# Designing an antibody against Caur_2542

The target is the UPF0173 metal-dependent hydrolase Caur_2542 from Chloroflexus aurantiacus.

Target sequence: MATLGRNVTITLIGHGTFHLTTPEGRNILIDAWVDGNPVCPEPWKARVRENLAAIFVTHGHFDHIADLVDLARETGATVVCQYDMVPYLEGEGIPAAQLVGFNKGGTVTVADVRATMTTAHHSSTIYENGQIINLGTAAGYVLRFSNGFTVYHTGDTCVTMDMQIIGELYRPDLVILPIGDHFTMDPRQAAYALKLIGAKYAIPEHYGTFPILTGTPEALIEHCREFGVTTEVIALKPGESVS

Starting antibody Fv (heavy chain HC and light chain LC, each numbered sequentially): VH: EVQLVQSGAEVKKPGESLRISCKGSGYSFTDYYMHWVRQAPGQGLEWMGGINPKGGSTGYNQKFQGRVTISADKSISTAYLQWSSLKASDTAMYYCARLGYDFRGPFYFDYWGQGTLVTVSS VL: AIQLTQSPSSLSASVGDRVTITCSATQSVKWMHWYLQKPGQSPQLLIYLGSNRASGVPDRFSGSGSGTDFTLKISRVEAEDVGVYYCMQAWRYPYTFGQGTKVEIK

Folding the sequences together gives this model.
């Protein structure tokens, strides 16, 4: 397994949910599909709750927010999300004091993390009582830690030229991006995204959880060779960490 | 169209091993999780666990973790439920059920097998 | 685990009656699903994702509700509607069923 050597630990919880421990020892979660997630290892259901400082939310689809309200209420964690999700989450029972809403291009500091919200090209809705509730637009995050280590989590998206701008402005060390096809980039599109971004490391996500999500890390690696991309792909299994 | 056909009834003694099967047809077997649901005599339905037949990953109800093994052979579109050592309390009807999903939301059991009665008695 | 409690546990109806079955969850769930197990048969899907009827299910069956409280209604019961009705949630592991509502036609 590759070594980051920057006092950041990144663990795939399952599908699109990630647990990170920051250089200052703070625990954060990106998205919140845990208890009902078919690939989440049992020990990590308890561990994601331990000393959780913040939850960063990419968008409102069920496979990203299913456990958000419960986790936020149980842990007291700050929930960081797109502004238009705030009224919905408050109505679901997350205390207003825990909610930090902002929008694309903005930067907030939560725990020891400076988080800049980026574009992502995906829907963000939830189906409730026969109605489609709009939760705003999907988002990605550039997370800058106190020691300068920078993670770009693209969120669910297609490949887009915005990724080149994000790569140039923020110079992320590591990218977390979907490869599953069907609802997001396939492995070939994701390899091209890595070309645009230029990060040293990539962690693929959002594949295999549903059988229709057919992309694989092996296919991503093959297409990286096709485009001359030197980004090192770190394919984590659920419950595996890199640090 | 979509059919889930299970293996026949079994009569076993405590301590014996058993594997029952569920064969899916009329759809792409590897496109859907297959789950097992138990119904003890005169009782309701109880979810046991399931498998993603594409990669073989499994998830279990904690009650049954370590008691049963769920597996699949995608080359013959078949899922299995297996005990290494049966108990009298394993006497029940066992159903396989396909886990359906819609982009608006998962999950629900859209098709069920006919059931396999397992009787464990000394 | 999310426990589902159905009410009533049994009922006897005449053809043409309106039947209402409720399902209460110990925690909020996004969607409730409903199954019918006719005598001697495996369960079959009636209602999924709260209010959608499964293929071939007559429009006399309807589902509604949100949060912790859900309802299945049969607007005019028919003789073929006998059996045990189950609510089910798959919002969180472990997936759970209600204890069942036995419907008899007199």
């Amino acid at each position: 397994m590759a070594t980051l050597g920057r006092n950041v630990t990144i663990t795939l919880i399952g599908h699109g949910t990630f647990h990170l421990t920051t250089p200052e020892g703070r625990n954060i979660l990106i998205d919140a599909w845990v208890d009902g997630n078919p690939v989440c290892p049992e020990p990590w259901k308890a561990r994601v709750r331990e000393n959780l400082a913040a939850i960063f939310v990419t968008h409102g689809h069920f496979d990203h927010i299913a456990d958000l309200v419960d986790l936020a209420r149980e842990t007291g964690a700050t929930v960081v999300c797109q502004y238009d999700m705030v009224p919905y989450l408050e109505g679901e029972g997350i205390p207003a004091a825990q909610l930090v809403g902002f929008n694309k291009g903005g930067t907030v500091t939560v725990a020891d993390v400076r988080a800049t919200m980026t574009t992502a090209h995906h829907s963000s809705t939830i189906y409730e009582n026969g109605q489609i509730i709009n939760l705003g637009t999907a988002a990605g995050y550039v997370l800058r830690f106190s020691n300068g280590f920078t993670v770009y989590h693209t969120g669910d998206t297609c490949v887009t030229m915005d990724m080149q701008i994000i790569g140039e402005l923020y110079r992320p060390d590591l990218v977390i991006l979907p490869i599953g096809d069907h609802f997001t980039m396939d492995p070939r599109q994701a390899a091209y995204a890595l070309k645009l971004i230029g990060a040293k490391y990539a962690i693929p996500e959002h594949y295999g959880t549903f059988p229709i999500l057919t992309g694989t890390p092996e296919a991503l690696i093959e297409h990286c060779r096709e485009f001359g991309v030197t980004t090192e792909v770190i394919a984590l299994k659920p419950g595996e960490s890199v640090s | 169209e979509v059919q889930l056909v299970q293996s026949g009834a079994e009569v076993k003694k405590p301590g014996e091993s058993l594997r029952i099967s569920c064969k899916g047809s009329g759809y792409s077997f590897t496109d859907y999780y297959m789950h097992w649901v138990r119904q003890a005599p005169g009782q309701g339905l109880e979810w046991m666990g399931g498998i993603n037949p594409k990669g073989g990953s499994t998830g279990y109800n904690q009650k049954f973790q370590g008691r049963v093994t769920i597996s699949a052979d995608k080359s013959i579109s078949t899922a299995y439920l297996q005990w290494s050592s049966l108990k009298a309390s394993d006497t029940a009807m066992y159903y396989c059920a396909r886990l359906g999903y819609d982009f608006r939301g998962p999950f629900y059991f859209d098709y069920w097998g006919q059931g396999t009665l397992v009787t464990v008695s000394s | 685990a999310i426990q589902l409690t159905q009410s009533p546990s049994s009922l006897s109806a005449s053809v043409g009656d309106r039947v209402t079955i409720t399902c209460s969850a110990t925690q909020s769930v996004k969607w409730m699903h409903w199954y019918l197990q006719k005598p001697g048969q495996s369960p079959q899907l009636l209602i999924y994702l709260g209010s959608n009827r499964a293929s071939g299910v007559p429009d006399r069956f309807s589902g509604s509700g949100s949060g912790t409280d859900f309802t299945l209604k049969i607007s005019r019961v028919e003789a073929e509607d006998v059996g045990v009705y189950y609510c089910m949630q798959a919002w969180r592991y472990p997936y759970t069923f209600g204890q069942g509502t036995k419907v008899e036609i007199k």

All structures and binding outcomes here are computed predictions, not measurements.

## The heavy and light chain loops

Q: Round 1 swaps HC aspartate 31 to leucine in CDR-H1 and HC glycine 105 to phenylalanine in CDR-H3. The starting design cannot be placed reliably on the target, so its contacts are unknown. Do these swaps weaken or strengthen predicted binding?

A: They weaken it and are dropped. The added hydrophobic side chains still yield no dependable pose, so contacts cannot explain the result.

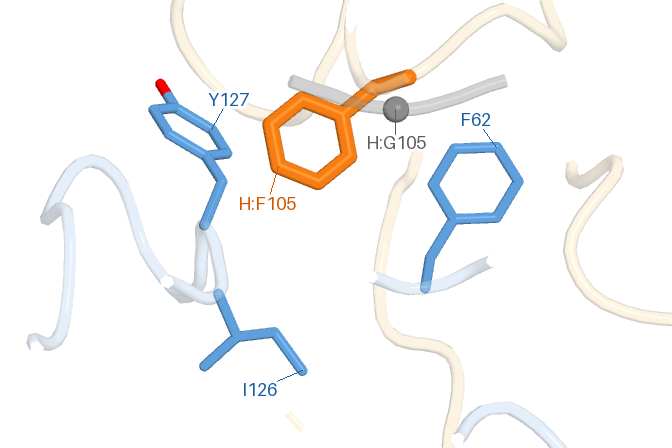
HC glycine 105 to phenylalanine, with the old side chain in gray, the new one in orange and target Phe62, Ile126 and Tyr127 in blue. Here and below, any dashes link polar atoms that lie close in one sampled model; a bond that most other predictions lack is treated as absent in the text.

Q: Round 2 swaps HC lysine 54 to serine in CDR-H2, plus LC leucine 49 to lysine and LC glycine 50 to valine in CDR-L2. Their original contacts are likewise unknown. What's the verdict?

A: Unfavourable, with weaker predicted binding. The pose remains uncertain, and the starting design stays.

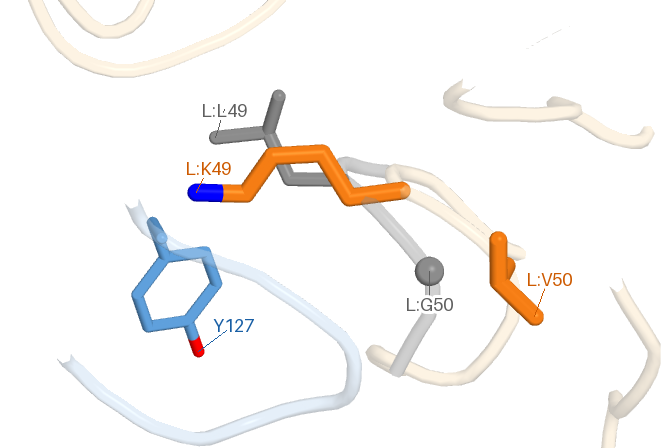
LC leucine 49 to lysine and LC glycine 50 to valine, with target Tyr127.

Q: Round 3 pairs HC lysine 54 to serine with LC serine 28 to lysine in CDR-L1, again without known prior contacts. Relative to the start, would this be expected to raise or lower binding?

A: Raise it, most likely by a lot, and both swaps carry forward. A clear pose emerges, in which LC Lys28 forms a salt bridge with Asp70 on a target helix and HC Ser54 grazes target Pro211 and Thr214. Pairing opposite charges plausibly anchors the light chain, though removing HC Lys54 may also help.

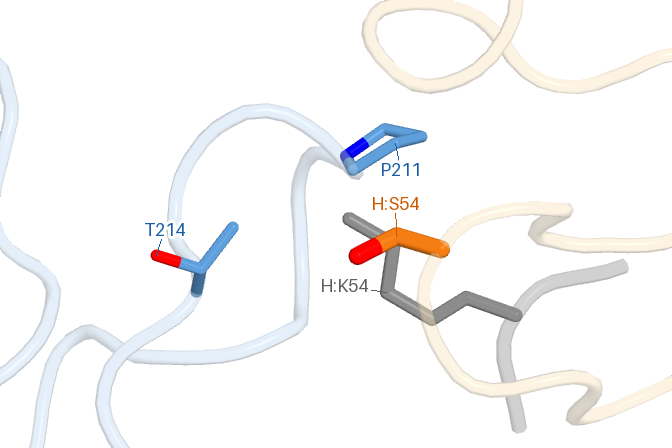
HC lysine 54 to serine, with target Pro211 and Thr214.

## CDR-H2 and the target's loops

Q: Round 4 swaps HC serine 54 to arginine, HC arginine 98 to lysine in CDR-H3 and LC lysine 30 to serine in CDR-L1. HC Ser54 grazes target Pro211 and Thr214, HC Arg98 has no lasting contact, and LC Lys30 rests against target Ala66. Would this variant be predicted to bind less well than the best design so far?

A: Yes, less well, so it is dropped. HC Arg54 hydrogen-bonds to the target's Pro211 backbone and leans on its Thr214, while LC Trp31 meets target Phe62. However, LC Ser30 loses touch with the target, and HC Phe103, HC Phe107 and LC Trp91 leave target Tyr127, Pro38 and Asp35, respectively. The lost packing probably outweighs the gains, but no single swap can be blamed.

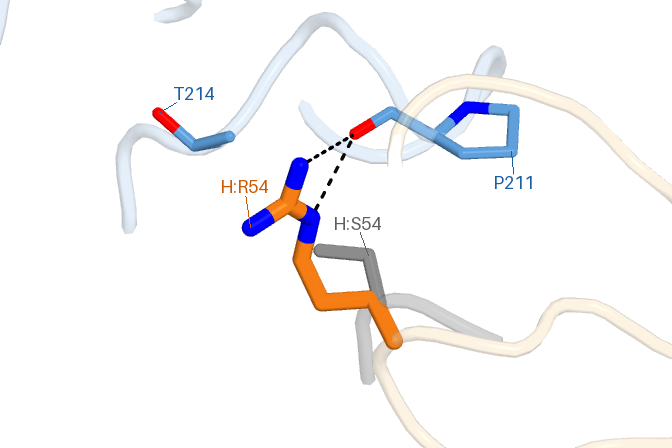
HC serine 54 to arginine, with target Pro211 and Thr214.

Q: Round 5 swaps HC glycine 50 to tyrosine in CDR-H2 and LC serine 55 to threonine in CDR-L2. Neither old residue consistently touches the target. Does the pair weaken or strengthen modelled binding?

A: It weakens it greatly and is discarded. HC Tyr50 lies against target Pro38 and hydrogen-bonds to its backbone, but the pose shifts. HC Tyr33 moves to target Pro38, giving up the target's Thr209 backbone and Pro211. HC Asp31 leaves target Ile212 and joins HC Tyr101 at target Pro211. A bulky ring replacing glycine probably pushes the heavy chain out of position.

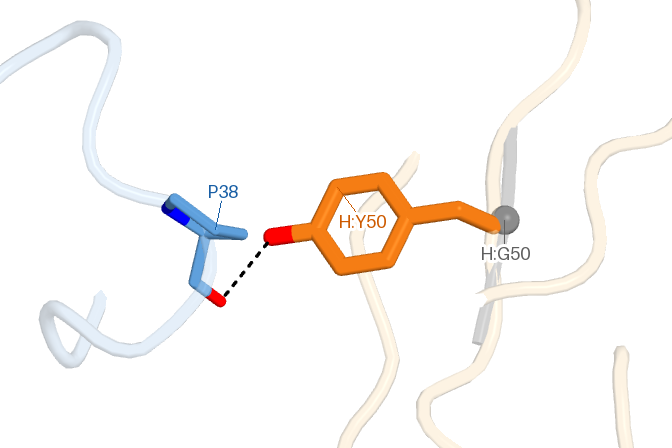
HC glycine 50 to tyrosine, with target Pro38 and the old binder overlaid on the new pose.

## CDR-H3 and the surrounding loops

Q: Round 6 swaps HC aspartate 31 to serine, HC proline 106 to valine in CDR-H3 and LC lysine 28 to serine. The old residues respectively touch target Ile212, touch target Phe62 and form the salt bridge with target Asp70. What's the verdict?

A: Very unfavourable, with much weaker predicted binding, and nothing is kept. The antibody no longer has a reliable pose. Serine cannot sustain the salt bridge, and losing proline may loosen CDR-H3, but these effects are not separated.

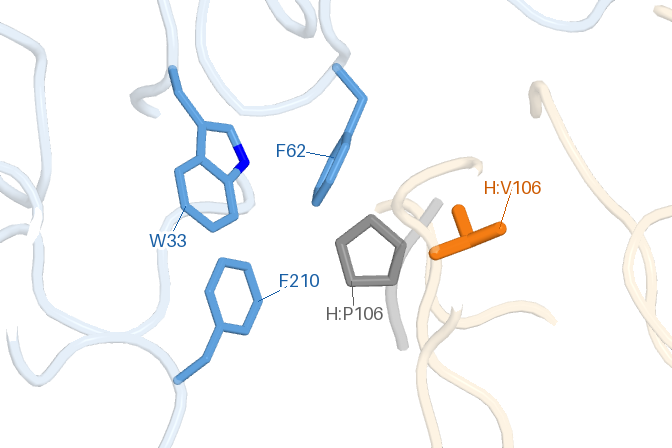
HC proline 106 to valine, with target Trp33, Phe62 and Phe210.

Q: Round 7 swaps HC leucine 99 to phenylalanine in CDR-H3 and LC serine 55 to threonine. Neither old residue holds a target contact. Relative to the best design so far, would binding be expected to rise or fall?

A: Neither; it would likely stay about the same, and the swaps are not kept. Neither new side chain engages the target, although LC Trp31 picks up target Phe62. LC Thr55 seems tolerated, which points to HC Tyr50 as the trouble in round 5.

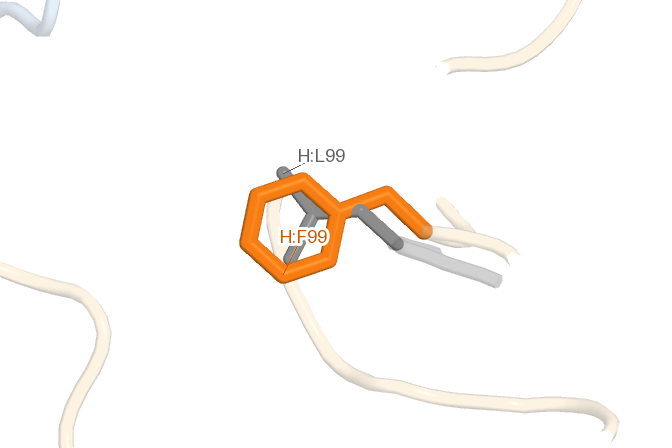
HC leucine 99 to phenylalanine, with no target residue near enough to draw.

## Along CDR-H2

Q: Round 8 swaps HC glycine 50 to glutamate, HC serine 57 to glutamate and HC glycine 59 to lysine in CDR-H2. It adds HC glutamine 65 to lysine in the framework and LC serine 55 to threonine. None of the old residues has a steady target partner. Would this variant be predicted to bind less well than the best design so far?

A: No, it is predicted to bind better, and all five swaps carry forward. Of the new residues, only HC Lys59 engages the target, hydrogen-bonding to the backbone of its Pro38. A long hydrogen-bond donor suits a backbone carbonyl, but the gain belongs to the whole group.

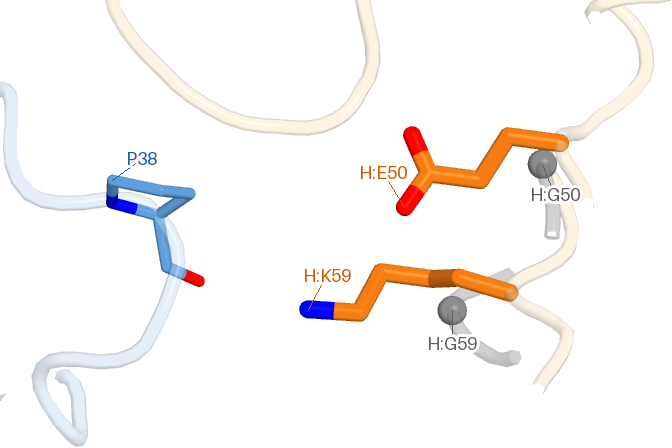
HC glycine 59 to lysine and HC glycine 50 to glutamate, with target Pro38.

Q: Round 9 swaps HC glutamate 50 to glycine and HC glycine 55 to serine, both CDR-H2 positions without lasting contacts. Does this weaken or strengthen predicted binding?

A: Neither; it holds about steady, and the round 8 design stays. The new residues make no stable contact. HC Asn52 gains a hydrogen bond to the target's Gly208 backbone, HC Pro106 meets target Phe210 and LC Lys30 meets target Phe62. In exchange, HC Lys59 and LC Lys30 lose their bonds to the target backbone at Pro38 and Ala66, and HC Phe103 leaves target Ile132. These changes may cancel out.

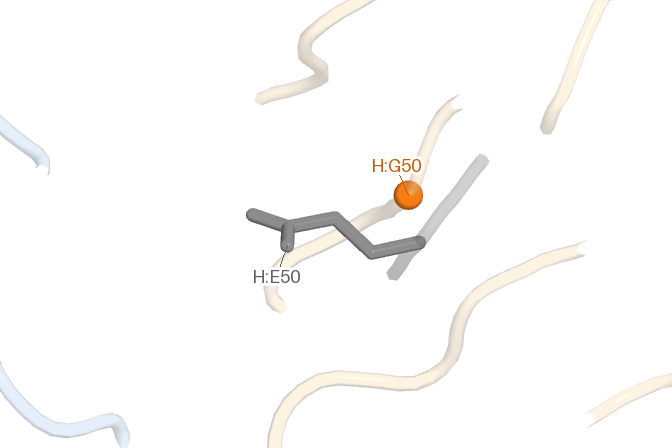
HC glutamate 50 to glycine, with no target residue near enough to draw.

Q: Round 10 makes one swap, HC serine 54 to leucine, where serine brushes target Pro211 and Thr214. What's the verdict?

A: Unfavourable: computed binding weakens, so serine stays. Leucine only brushes the same residues, while LC Asn52 gains target Tyr127 and HC Phe103 loses target Ile132. The branched side chain seemingly adds hydrophobic surface without burying it.

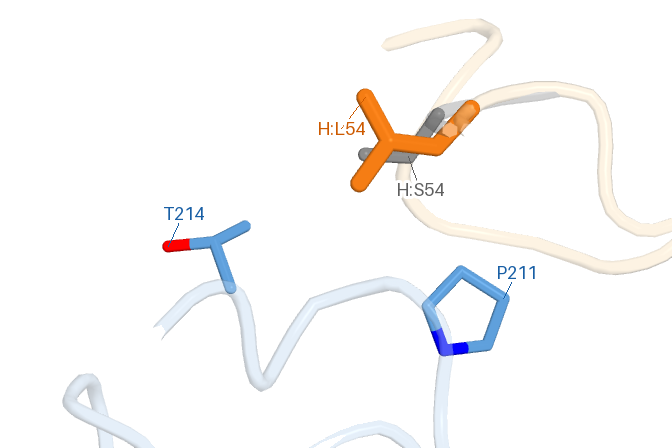
HC serine 54 to leucine, with target Pro211 and Thr214.

Q: Round 11 swaps HC serine 54 to tyrosine, HC glycine 55 to serine and HC lysine 65 to glutamine. Of the old residues, only HC Ser54 touches the target, lightly, at Pro211 and Thr214. Would this be expected to raise or lower binding relative to the best design so far?

A: Raise it, most likely, and all three swaps carry forward. HC Tyr54 settles against target Thr214 and the other two make no steady contact, while HC Phe103 loses target Ile132. A flat, uncharged ring may fit this loop better than leucine or arginine, although tyrosine is not tested alone.

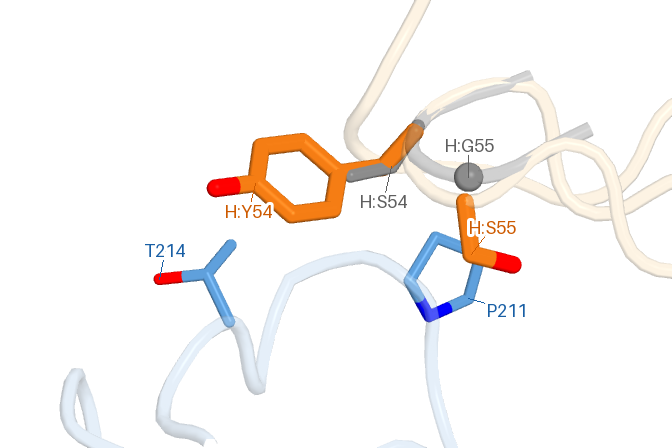
HC serine 54 to tyrosine and HC glycine 55 to serine, with target Pro211 and Thr214.

## CDR-H3, CDR-H1 and target Tyr127

Q: Round 12 swaps HC arginine 104 to glutamate in CDR-H3 and LC asparagine 52 to phenylalanine in CDR-L2. The arginine lies against Tyr127 on a target strand, and the asparagine just reaches that tyrosine. Would this variant be predicted to bind less well than the best design so far?

A: Yes, less well, and it is dropped. LC Phe52 packs against target Tyr127. HC Glu104 hydrogen-bonds to target His61 and His122 and rests against target His61 and Phe183, but comes close to target Asp63 and Asp156. The pose shifts, giving HC Asp31, Tyr33 and Lys59 new contacts while pulling HC Pro106 off target Phe62 and HC Phe107 off target Trp33 and Pro38. Repulsion between carboxylates and lost packing are plausible causes.

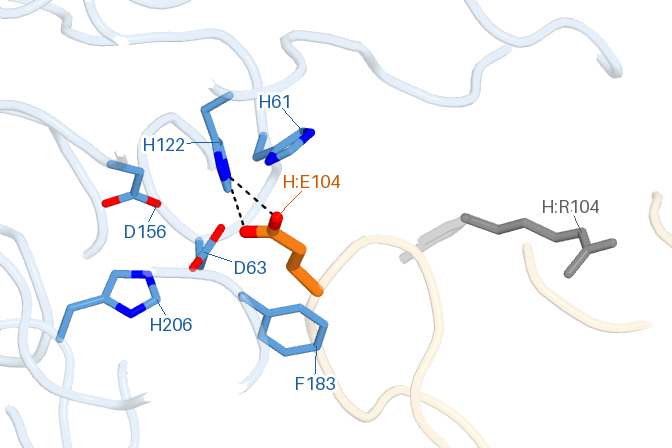
HC arginine 104 to glutamate, with target His61, Asp63, His122, Asp156, Phe183 and His206 and the old binder overlaid on the new pose.

Q: Round 13 swaps HC serine 28 to threonine in CDR-H1, HC glutamate 50 to glycine and HC glutamate 57 to aspartate. None of the old residues keeps a target contact. Does this weaken or strengthen modelled binding?

A: Neither; it is about steady, and nothing is kept. The replacements also lack steady contacts. HC Pro53 gains target Pro211, HC Phe107 loses target Trp33, and HC Lys59 loses its bond to target Pro38. That bond also vanishes in round 9, so HC Glu50 may position the lysine, though the bond appears dispensable.

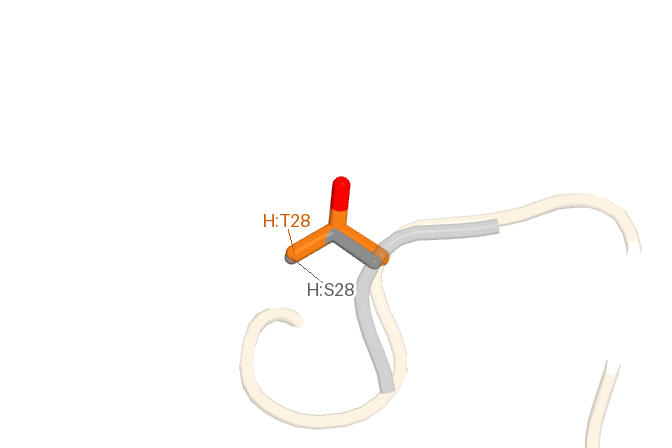
HC serine 28 to threonine, with no target residue near enough to draw.

Q: Round 14 swaps HC aspartate 31 to methionine and HC phenylalanine 103 to tyrosine in CDR-H3. The old residues sit against target Ile212 and Tyr127, respectively. What's the verdict?

A: Unfavourable, with weaker predicted binding, so both are dropped. Each keeps its partner, and HC Tyr103 adds target Ile132. HC Tyr101 gains target Ile212 and LC Asn52 hydrogen-bonds to target Tyr127. HC Phe107 loses target Trp33, but that also happens in the neutral round 13, so the contacts do not explain the decline.

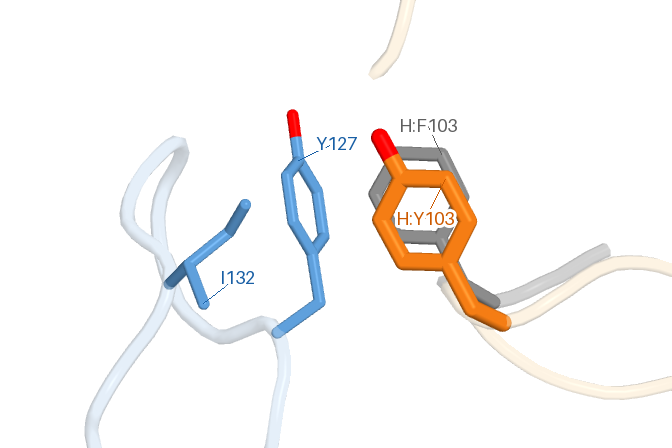
HC phenylalanine 103 to tyrosine, with target Tyr127 and Ile132.

## The whole interface

The best design overall comes from round 11 and is predicted to bind far better than the start, with a confidently modelled interface. It differs from the start by HC Glu50, Tyr54, Ser55, Glu57 and Lys59, and LC Lys28 and Thr55.

Final sequence: VH: EVQLVQSGAEVKKPGESLRISCKGSGYSFTDYYMHWVRQAPGQGLEWMGEINPYSGETKYNQKFQGRVTISADKSISTAYLQWSSLKASDTAMYYCARLGYDFRGPFYFDYWGQGTLVTVSS VL: AIQLTQSPSSLSASVGDRVTITCSATQKVKWMHWYLQKPGQSPQLLIYLGSNRATGVPDRFSGSGSGTDFTLKISRVEAEDVGVYYCMQAWRYPYTFGQGTKVEIK

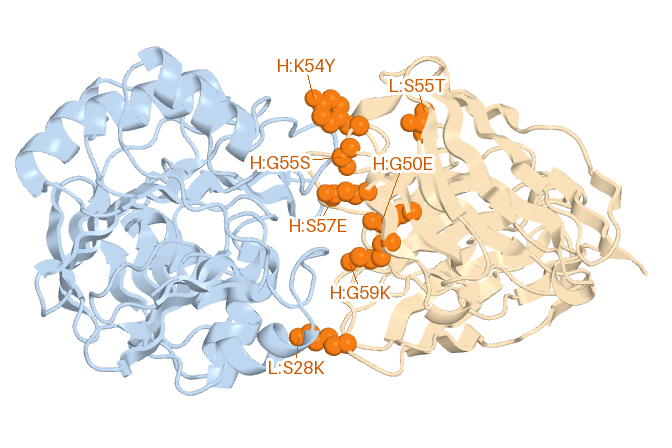
The final complex, with the target in pale blue, the binder in pale orange and side chains that differ from the start as orange spheres.

The predictions favour rings against the target's aromatic residues and prolines. In CDR-H3, HC Tyr101 meets target Phe210, HC Pro106 meets target Phe62, and HC Phe107 meets target Trp33, Pro38 and Phe210. HC Phe103 shares target Tyr127 with HC Arg104. Along the target's Thr209 to Thr214 loop, HC Tyr33 bonds to the backbone, HC Asp31 and Asn52 add packing, and tyrosine appears to suit HC position 54.

On the light chain, they favour positive charges facing the target's acidic helix residues: LC Lys28 with target Asp70, and LC Arg92 with target Glu42, despite nearby target Lys45. LC Lys30 holds target Ala66, LC Trp91 covers target Asp35, Gly36, Ala66 and Asp67, and LC Tyr93 joins HC Lys59 at target Pro38. Several of these positions are never varied, so their roles rest on the modelled structure alone.

The predictions disfavour leucine at HC 54. From combined swaps, they also argue against a bulky ring at HC 50, an acid at HC 104, and serine in place of LC Lys28 or Lys30. Above all, they favour additions that preserve the pose and most of the CDR-H3 packing.